# Reading an antibody interface on UPF0235 protein COU51_00825

The starting design is an antibody Fv modelled against UPF0235 protein COU51_00825, with CDR-H3 lying along the target's first strand and a nearby loop.

Target sequence: MLINIKVIPNAKREQIKKTESGLRVYVNTPPEGGRANKAVIKLLSKELDVPKSKIEIISGEKSREKIIKINR

Starting design: VH: EVQLVQSGGGLVKPGGSLRLSCAASGITFSGYAMSWVRQAPGKGLEWVSVIGDEGNTRYADSVKGRFTISRDNSKNTLYLQMNSLRAEDTAVYYCARSNYLWSLHGGFEYWGQGTLVTVSS VL: DIQMTQSPSSLSASVGDRVTITCRASQSVGANLNWYQQKPGKAPKLLIYAAKHLESGVPSRFSGSGSETEFTLTISSLHPDDFATYYCQQTIYNTPTTFGQGTKVEIK

Modelled complex:
Amino acid sequence: MLINIKVIPNAKREQIKKTESGLRVYVNTPPEGGRANKAVIKLLSKELDVPKSKIEIISGEKSREKIIKINR
Amino acid sequence: EVQLVQSGGGLVKPGGSLRLSCAASGITFSGYAMSWVRQAPGKGLEWVSVIGDEGNTRYADSVKGRFTISRDNSKNTLYLQMNSLRAEDTAVYYCARSNYLWSLHGGFEYWGQGTLVTVSS
Amino acid sequence: DIQMTQSPSSLSASVGDRVTITCRASQSVGANLNWYQQKPGKAPKLLIYAAKHLESGVPSRFSGSGSETEFTLTISSLHPDDFATYYCQQTIYNTPTTFGQGTKVEIK
């Protein structure tokens, strides 16, 4: 299954909010590098109760707007 | 195995009404948006309407105010109430389920078989 | 609204041919682009999602590429089962979803 997310970097609190377009994902890391993506995967893993290994960024690896695939 | 079984089409005069149904088996609708997509004879695909899992809706301008999308999650069934029908509404109508969780728009992974609606004098 | 334009509108090809279909968006849609196959009297079938990702059960001779405004569906070697009409679809969240006008692939 797929999930659209918009990443909000440099947030004071890490959190996830549901929207009509998918999820808004707040991370306290800078937007660049693998750190924001790693934080996103960690938050999604916790929120969805899914192992990190089953969560894949299939589009927008260097973008705030990402498409996430949950592998089974 | 996933199936979307459609019913409710037919021949109707301009100004008339029809209600289309789309029942799912092998899946639930929970978390997924459901859409109606139509195809006029010999023409391409046209998105008609979408309803989210929480009941939020969107309509194509061509049907706004005349068509109402609804869903009954306890029956895994999608509906389209079509009022004030016009000749240009003549099409095969498909129901479809999104491949995205929690988004109104996505690719359509599952489709019903289609239901013909003919609006003619 | 975002207009989707496919090219060509139709083509004739033989079994074994490489077939390329393009889809152009009037505005950027990022990777929010899907491809469908439709045979007469049947519902469309999803082939490619997120511009380049193959739907489960779709043969590997199908591939998708492109981003933003220009996208391509390629059939590396046409099979008899591939004679059909193909549609692209954009699914960006802030506008109604729209389809291209279709590309009919016919036997030569």

Numbering runs sequentially along each chain. Binder residues carry VH or VL, and unprefixed residues belong to the target. All structures and binding effects here are computed, and only experiments could confirm them.

VH N99 and VH L101 form backbone hydrogen bonds with L2, while VH W102 nestles among I3, K18, L23 and helix residue L48. CDR-H2 pairs charges with K18 and E20, and the VL framework residue Y49 meets L2, I58 and K69. Each round mutates the baseline, meaning the best design so far.

## VL Y93->P + VL N94->D

In CDR-L3, VL Y93 rests against S21, and VL N94 has no steady partner. Should you expect these mutations to leave binding intact, or change it?

The prediction is a change for the better, and this becomes the baseline. VL P93 touches both N4 and S21, and VL D94 hydrogen-bonds to S21. Proline may steady the loop while aspartate accepts a bond from the serine hydroxyl, though their shares cannot be separated.

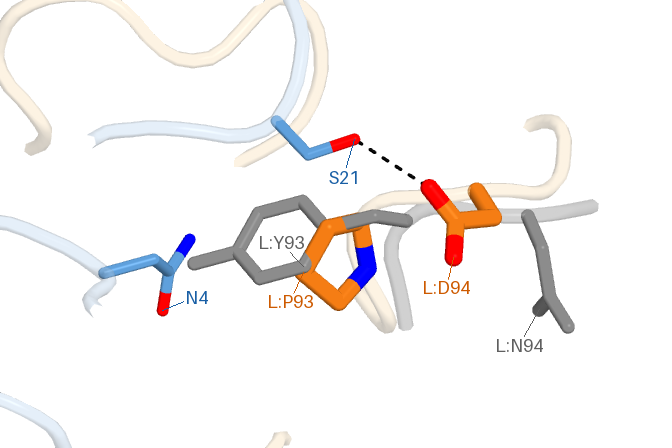
VL Y93->P + VL N94->D near N4 and S21, with old side chains gray, new ones orange and target residues blue. Only one of the repeated predictions is pictured each time, with dashes for its possible hydrogen bonds; a bond that most other predictions lack is treated as absent in the text.

## VH N56->K + VH W102->Y

VH N56 hydrogen-bonds to E20, and VH W102 occupies the pocket of I3, K18, L23 and L48. Would you keep this variant or drop it?

Either way, predicted binding hardly shifts, so the baseline stays. VH K56 forms a salt bridge with E20, and VH Y102 retains the pocket contacts while bonding to the G22 backbone. Hydrogen bonds from VH S103 and VH L104 disappear, perhaps offsetting those gains.

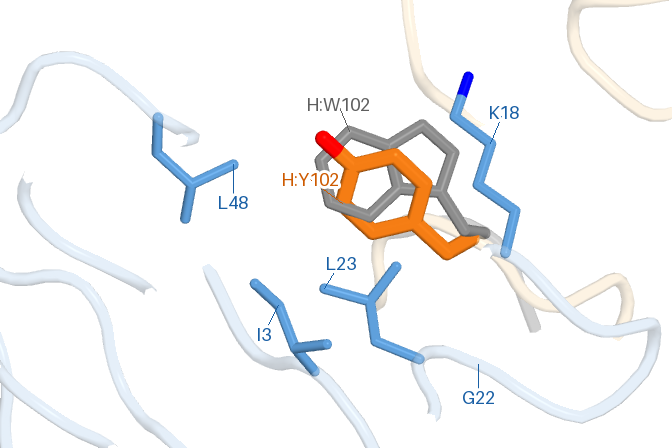
VH W102->Y among I3, K18, G22, L23 and L48.

## VH S103->P + VH L104->F

VH S103 hydrogen-bonds to N4 and the S21 backbone, and VH L104 makes a backbone bond with E20. True or false: these mutations would boost affinity.

False; predicted affinity goes down, and the baseline stays. VH P103 lies against N4, S21 and G22, but VH F104 only grazes E20. Proline has no hydrogen-bond donor, and the loss of polar links at both positions may outweigh the new bonds from VH W102 to T19 and G22.

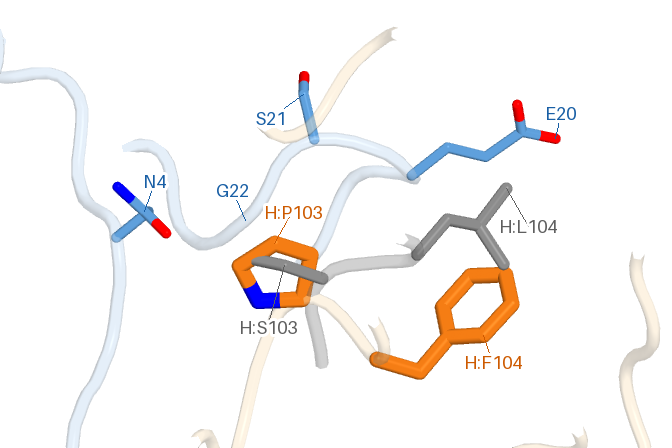
VH S103->P + VH L104->F beside N4, E20, S21 and G22.

## VH N99->M + VH Y100->T + VH W102->Y + VL H53->Q

VH N99 bonds to the L2 backbone, VH Y100 covers L2, I3, N4 and I67, and VH W102 fills the pocket. VL H53 touches I58 and bonds to its backbone. True or false: this set would cost some binding.

False; it gains predicted binding, and all four mutations enter the baseline. VH M99 adds nonpolar contact with L2, and VH Y102 bonds to the G22 backbone. VL Q53 still touches I58, without the hydrogen bond. The smaller VH T100 only brushes the strand, perhaps making room for a new bond from VL N32 to N4. No single mutation can claim the gain.

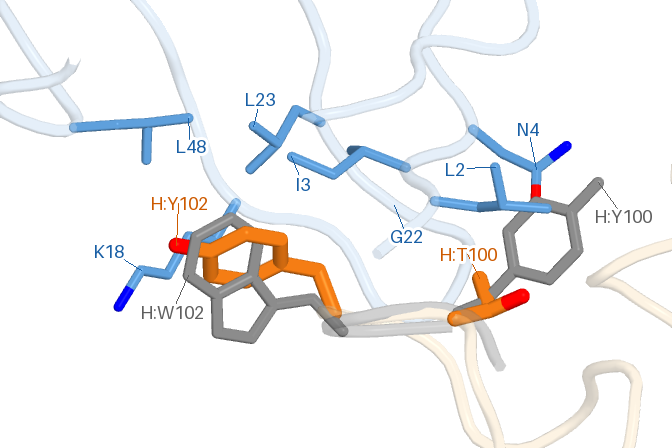
VH W102->Y + VH Y100->T with L2, I3, N4, K18, G22, L23 and L48.

## VH S103->F + VH L104->T + VL P93->F + VL D94->G

VH S103, VL P93 and VL D94 all meet S21, with VL P93 also touching N4. VH L104 skims E20. Should you expect binding to hold or change?

It changes greatly for the worse in the model, and the variant is dropped. Both phenylalanines contact E20, VH T104 bonds to N4, and VL G94 has no steady partner. VH Y102 loses L48 and its G22 bond, suggesting that bulk around the target's loop unseats it.

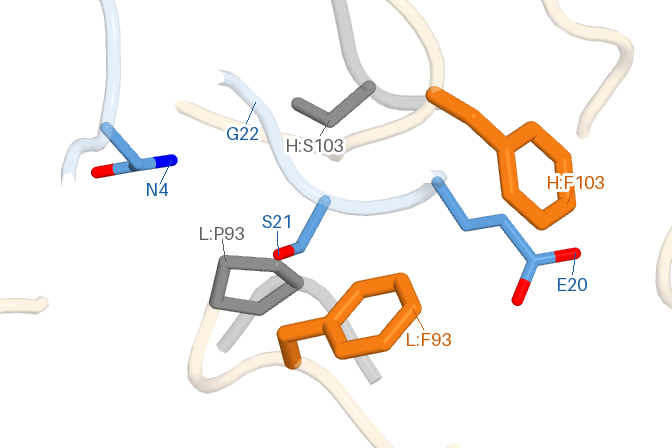
VH S103->F + VL P93->F near N4, E20, S21 and G22.

## VH Y102->Q + VL N32->D + VL Y49->W + VL P93->Y

VH Y102 holds the pocket, VL N32 bonds to N4, VL Y49 meets L2, I58 and K69, and VL P93 touches N4 and S21. Would you keep or drop this variant?

Drop it; predicted binding suffers badly. The model finds no reliable placement, so new contacts cannot be read. Glutamine may suit the largely nonpolar pocket poorly, but three other contact residues change with it.

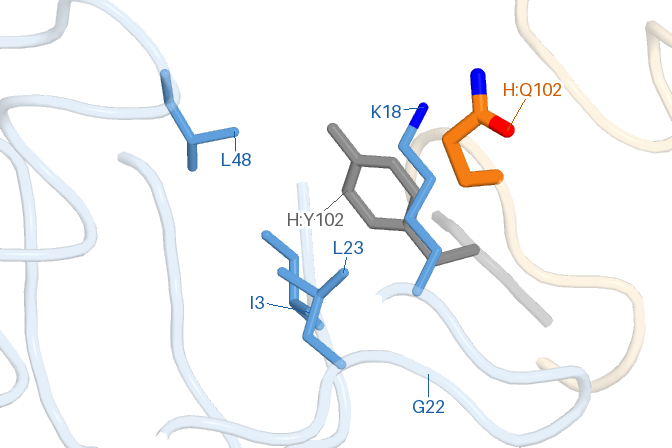
VH Y102->Q laid onto the earlier design's pose, with I3, K18, G22, L23 and L48.

## VL Y49->R + VL P93->R

VL Y49 lies against L2 and I58 and hydrogen-bonds to K69, while VL P93 sits by N4 and S21. True or false: two arginines here would raise affinity.

False; computed affinity falls sharply, and the baseline stands. The binding arrangement becomes uncertain. The lysine-rich target may repel added positive charge, especially where VL R49 would face K69.

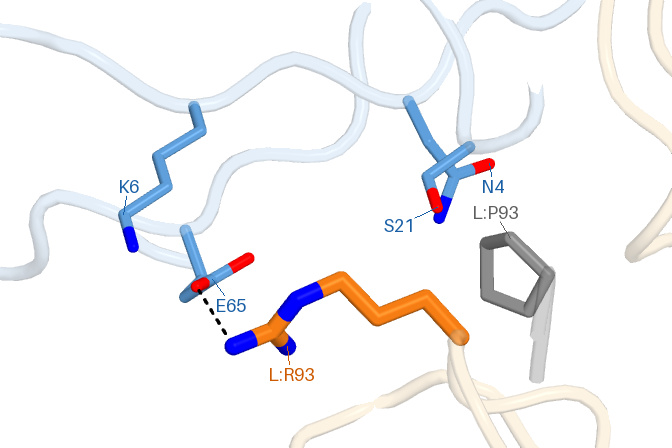
VL P93->R with N4, K6, S21 and E65.

## VH Y102->K + VL D94->L

VH Y102 sits in the pocket beside K18, and VL D94 hydrogen-bonds to S21. True or false: these mutations would cost some binding.

True, much predicted binding is lost, and the pair is discarded. No dependable complex emerges. Lysine would bring positive charge next to K18 and into nonpolar surroundings, a plausible penalty, while leucine's side chain cannot bond to S21.

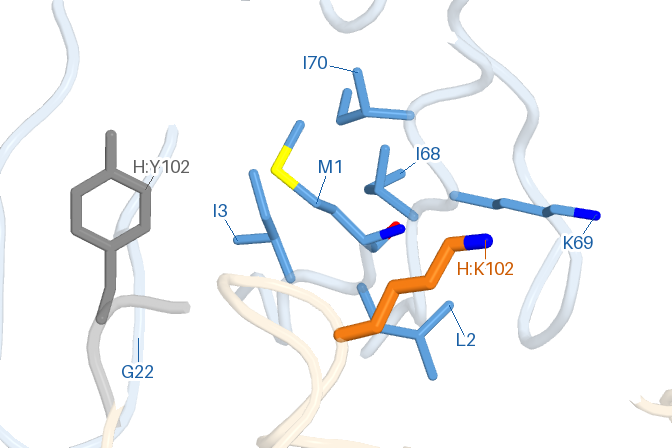
VH Y102->K laid onto the earlier design's pose, with M1, L2, I3, G22, I68, K69 and I70.

## VH Y32->M + VH H105->Y

VH Y32, in CDR-H1, touches M1, while VH H105 has no steady target contact. Should you expect binding to stay intact or change?

Predicted binding changes for the better, and both mutations join the baseline. VH M32 still touches M1, and VH Y105 still has no partner, so their own contacts do not explain the gain. The effect may be indirect: VH E54 regains its salt bridge with K18 and VH L101 reaches I3, although VL D94 loses its S21 bond.

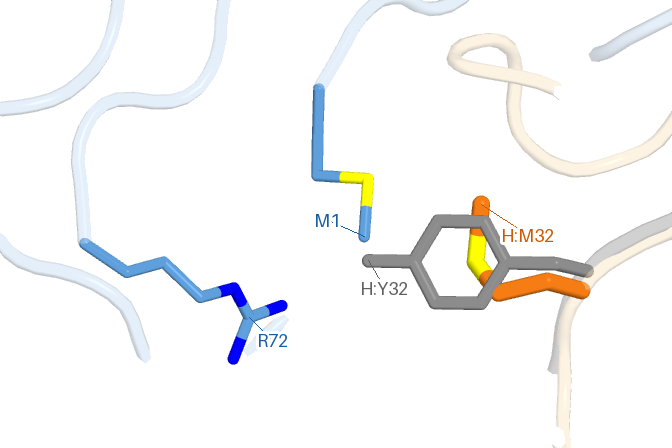
VH Y32->M beside M1 and R72.

## VH L101->E + VL A31->F

VH L101 rests on M1 and I3 and bonds to the L2 backbone. VL A31 just reaches S59 and I67. Is this a variant to keep or drop?

Drop it; modelled binding suffers. VH E101 keeps M1 and the backbone bond, trading I3 for a salt bridge with R72, and VL F31 leans on S59. The bridge between VH E54 and K18 disappears. The losses may outweigh the gains, but either mutation could be responsible.

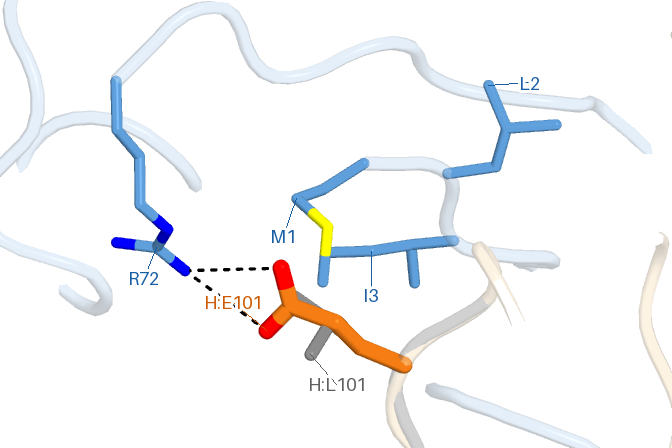
VH L101->E with M1, L2, I3 and R72.

## VH S103->D + VH L104->F

VH S103 lies against S21, and VH L104 makes only faint contact with E20. True or false: this pair would strengthen binding.

False; predicted affinity drops, leaving the baseline in place. VH D103 keeps S21 and bonds to N4, while VL N32 loses its own N4 bond. VH F104 adds little. New polar links form elsewhere, so the contacts do not clearly explain the decline, though VH L104->F also features in an earlier loss.

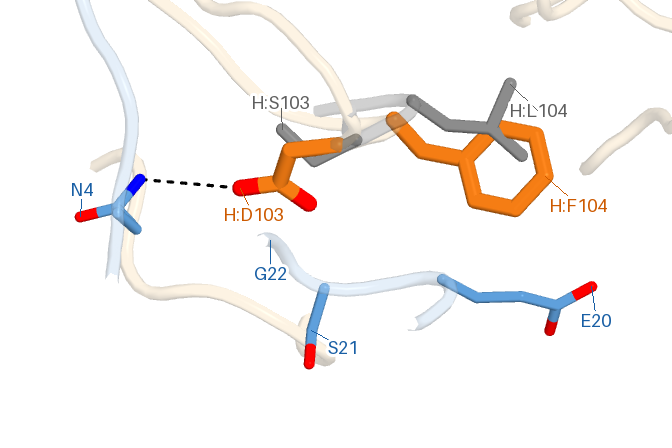
VH S103->D + VH L104->F near N4, E20, S21 and G22.

## VH E54->D + VH Y102->M + VL N32->I + VL A50->Y

VH E54 pairs with K18, VH Y102 fills the pocket, VL N32 bonds to N4, and VL A50 grazes I58 and I67. True or false: this set would give up some binding.

True; the predicted loss is large, and the set is dropped. The model cannot settle on a placement. Aspartate shortens the reach to K18, methionine removes the ring, isoleucine lacks a polar group and tyrosine adds bulk, so several causes are possible.

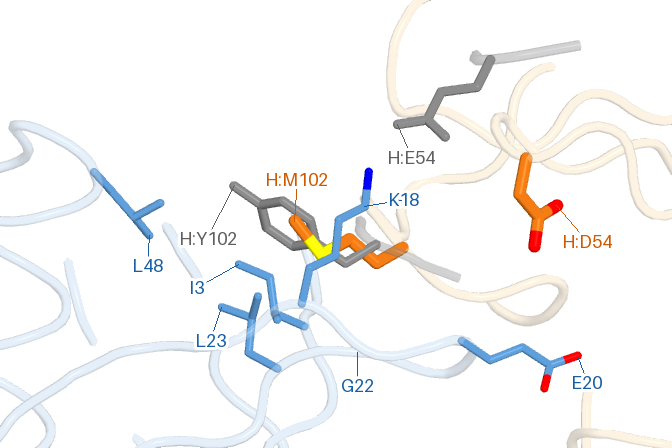
VH Y102->M + VH E54->D with I3, K18, E20, G22, L23 and L48.

## VH Y102->E + VH S103->Q

VH Y102 contacts the pocket and the G22 backbone, and VH S103 touches S21. Should you expect these mutations to preserve binding or alter it?

They alter predicted binding much for the worse, and the baseline stays. No trustworthy pose remains. Glutamate could in principle pair with K18, but burying its charge among I3, L23 and L48 is probably costly, and glutamine may crowd the loop.

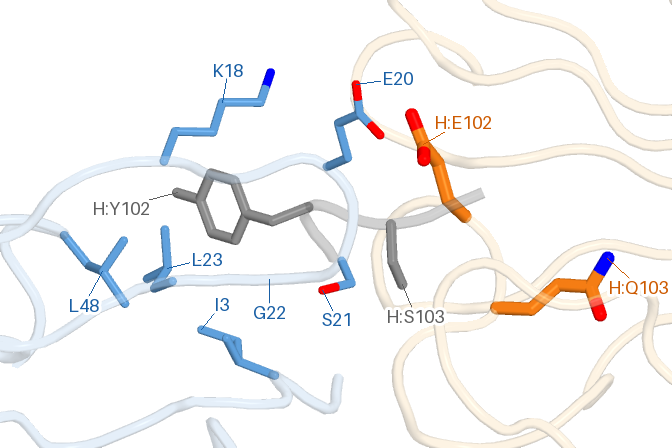
VH Y102->E + VH S103->Q laid onto the earlier design's pose, with I3, K18, E20, S21, G22, L23 and L48.

## VH Y102->R + VL Y49->R

VH Y102 occupies the pocket by K18, while VL Y49 spans L2, I58 and K69. Would you keep this variant or drop it?

Drop it; computed binding suffers severely, with no well-defined complex. Each mutation replaces an aromatic ring with a positive charge beside a target lysine, which likely combines repulsion with poorer packing.

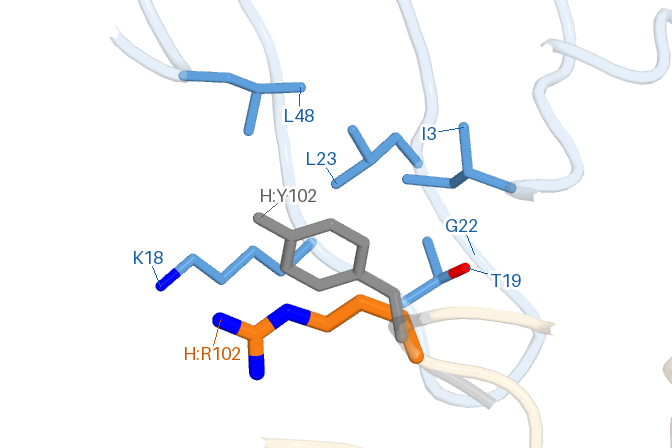
VH Y102->R with I3, K18, T19, G22, L23 and L48.

## VH T100->N + VH L101->E

VH T100 brushes L2 and N4, and VH L101 contacts M1, I3 and the L2 backbone. True or false: these mutations would boost affinity.

False; predicted affinity stays about level, and the baseline is retained. VH N100 makes only light contacts, VH E101 again trades I3 for R72, and VH R58 pairs with E20. Glutamate therefore seems tolerable here, and its earlier setback may depend on the accompanying VL A31->F.

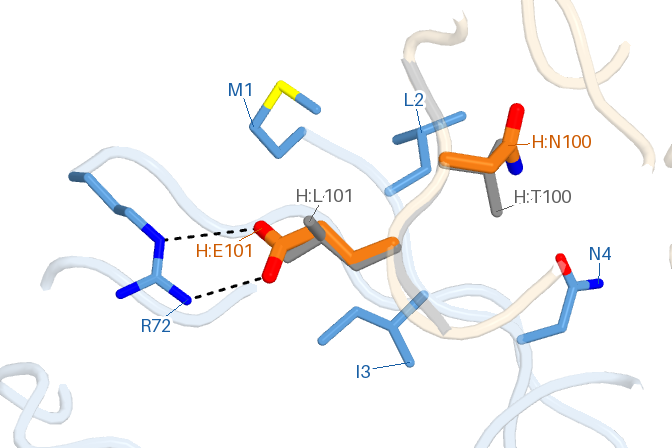
VH L101->E + VH T100->N with M1, L2, I3, N4 and R72.

## The resulting design

The best design comes from the VH Y32->M + VH H105->Y round. It also carries VH N99->M + VH Y100->T + VH W102->Y + VL H53->Q + VL Y93->P + VL N94->D. Its predicted binding is far better than the starting design's, and its interface is modelled with confidence.

Final design: VH: EVQLVQSGGGLVKPGGSLRLSCAASGITFSGMAMSWVRQAPGKGLEWVSVIGDEGNTRYADSVKGRFTISRDNSKNTLYLQMNSLRAEDTAVYYCARSMTLYSLYGGFEYWGQGTLVTVSS VL: DIQMTQSPSSLSASVGDRVTITCRASQSVGANLNWYQQKPGKAPKLLIYAAKQLESGVPSRFSGSGSETEFTLTISSLHPDDFATYYCQQTIPDTPTTFGQGTKVEIK

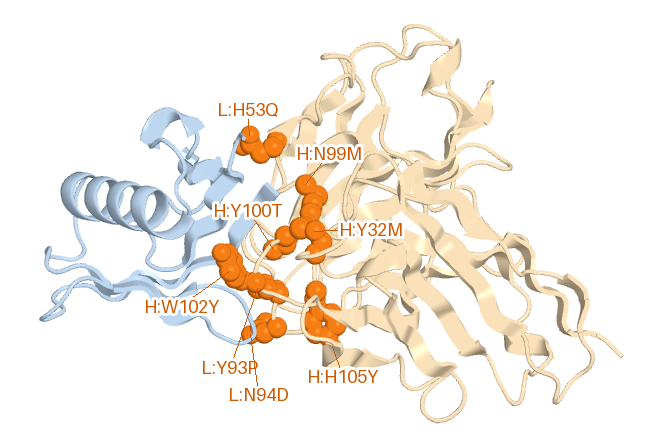
The whole final complex, with the target pale blue, the binder pale orange and side chains that differ from the start as orange spheres.

## What this target wants from a binder

The predictions favor a CDR-H3 that bonds to the L2 backbone through VH 99 and VH 101, then places tyrosine or tryptophan at VH 102 against I3, K18, L23 and L48. Every variant without an aromatic residue there fares far worse, although each carries other mutations too.

Around that core, they favor nonpolar contact with M1, L2 and I3 from VH M32, VH M99 and VH L101, with glutamate a tolerable alternative at VH 101. VL Y49 supplies a ring for L2 and I58 and a hydroxyl for K69, and VL Q53 also touches I58. VH E54 offers K18 a negative charge, VL N32 gives N4 a polar partner, and compact VH S103 and VL P93 fit beside S21.

The predictions argue against charge at VH 102, arginine at VL 49, and bulky replacements at VH 103, VH 104 or VL 93 around the E20–G22 loop.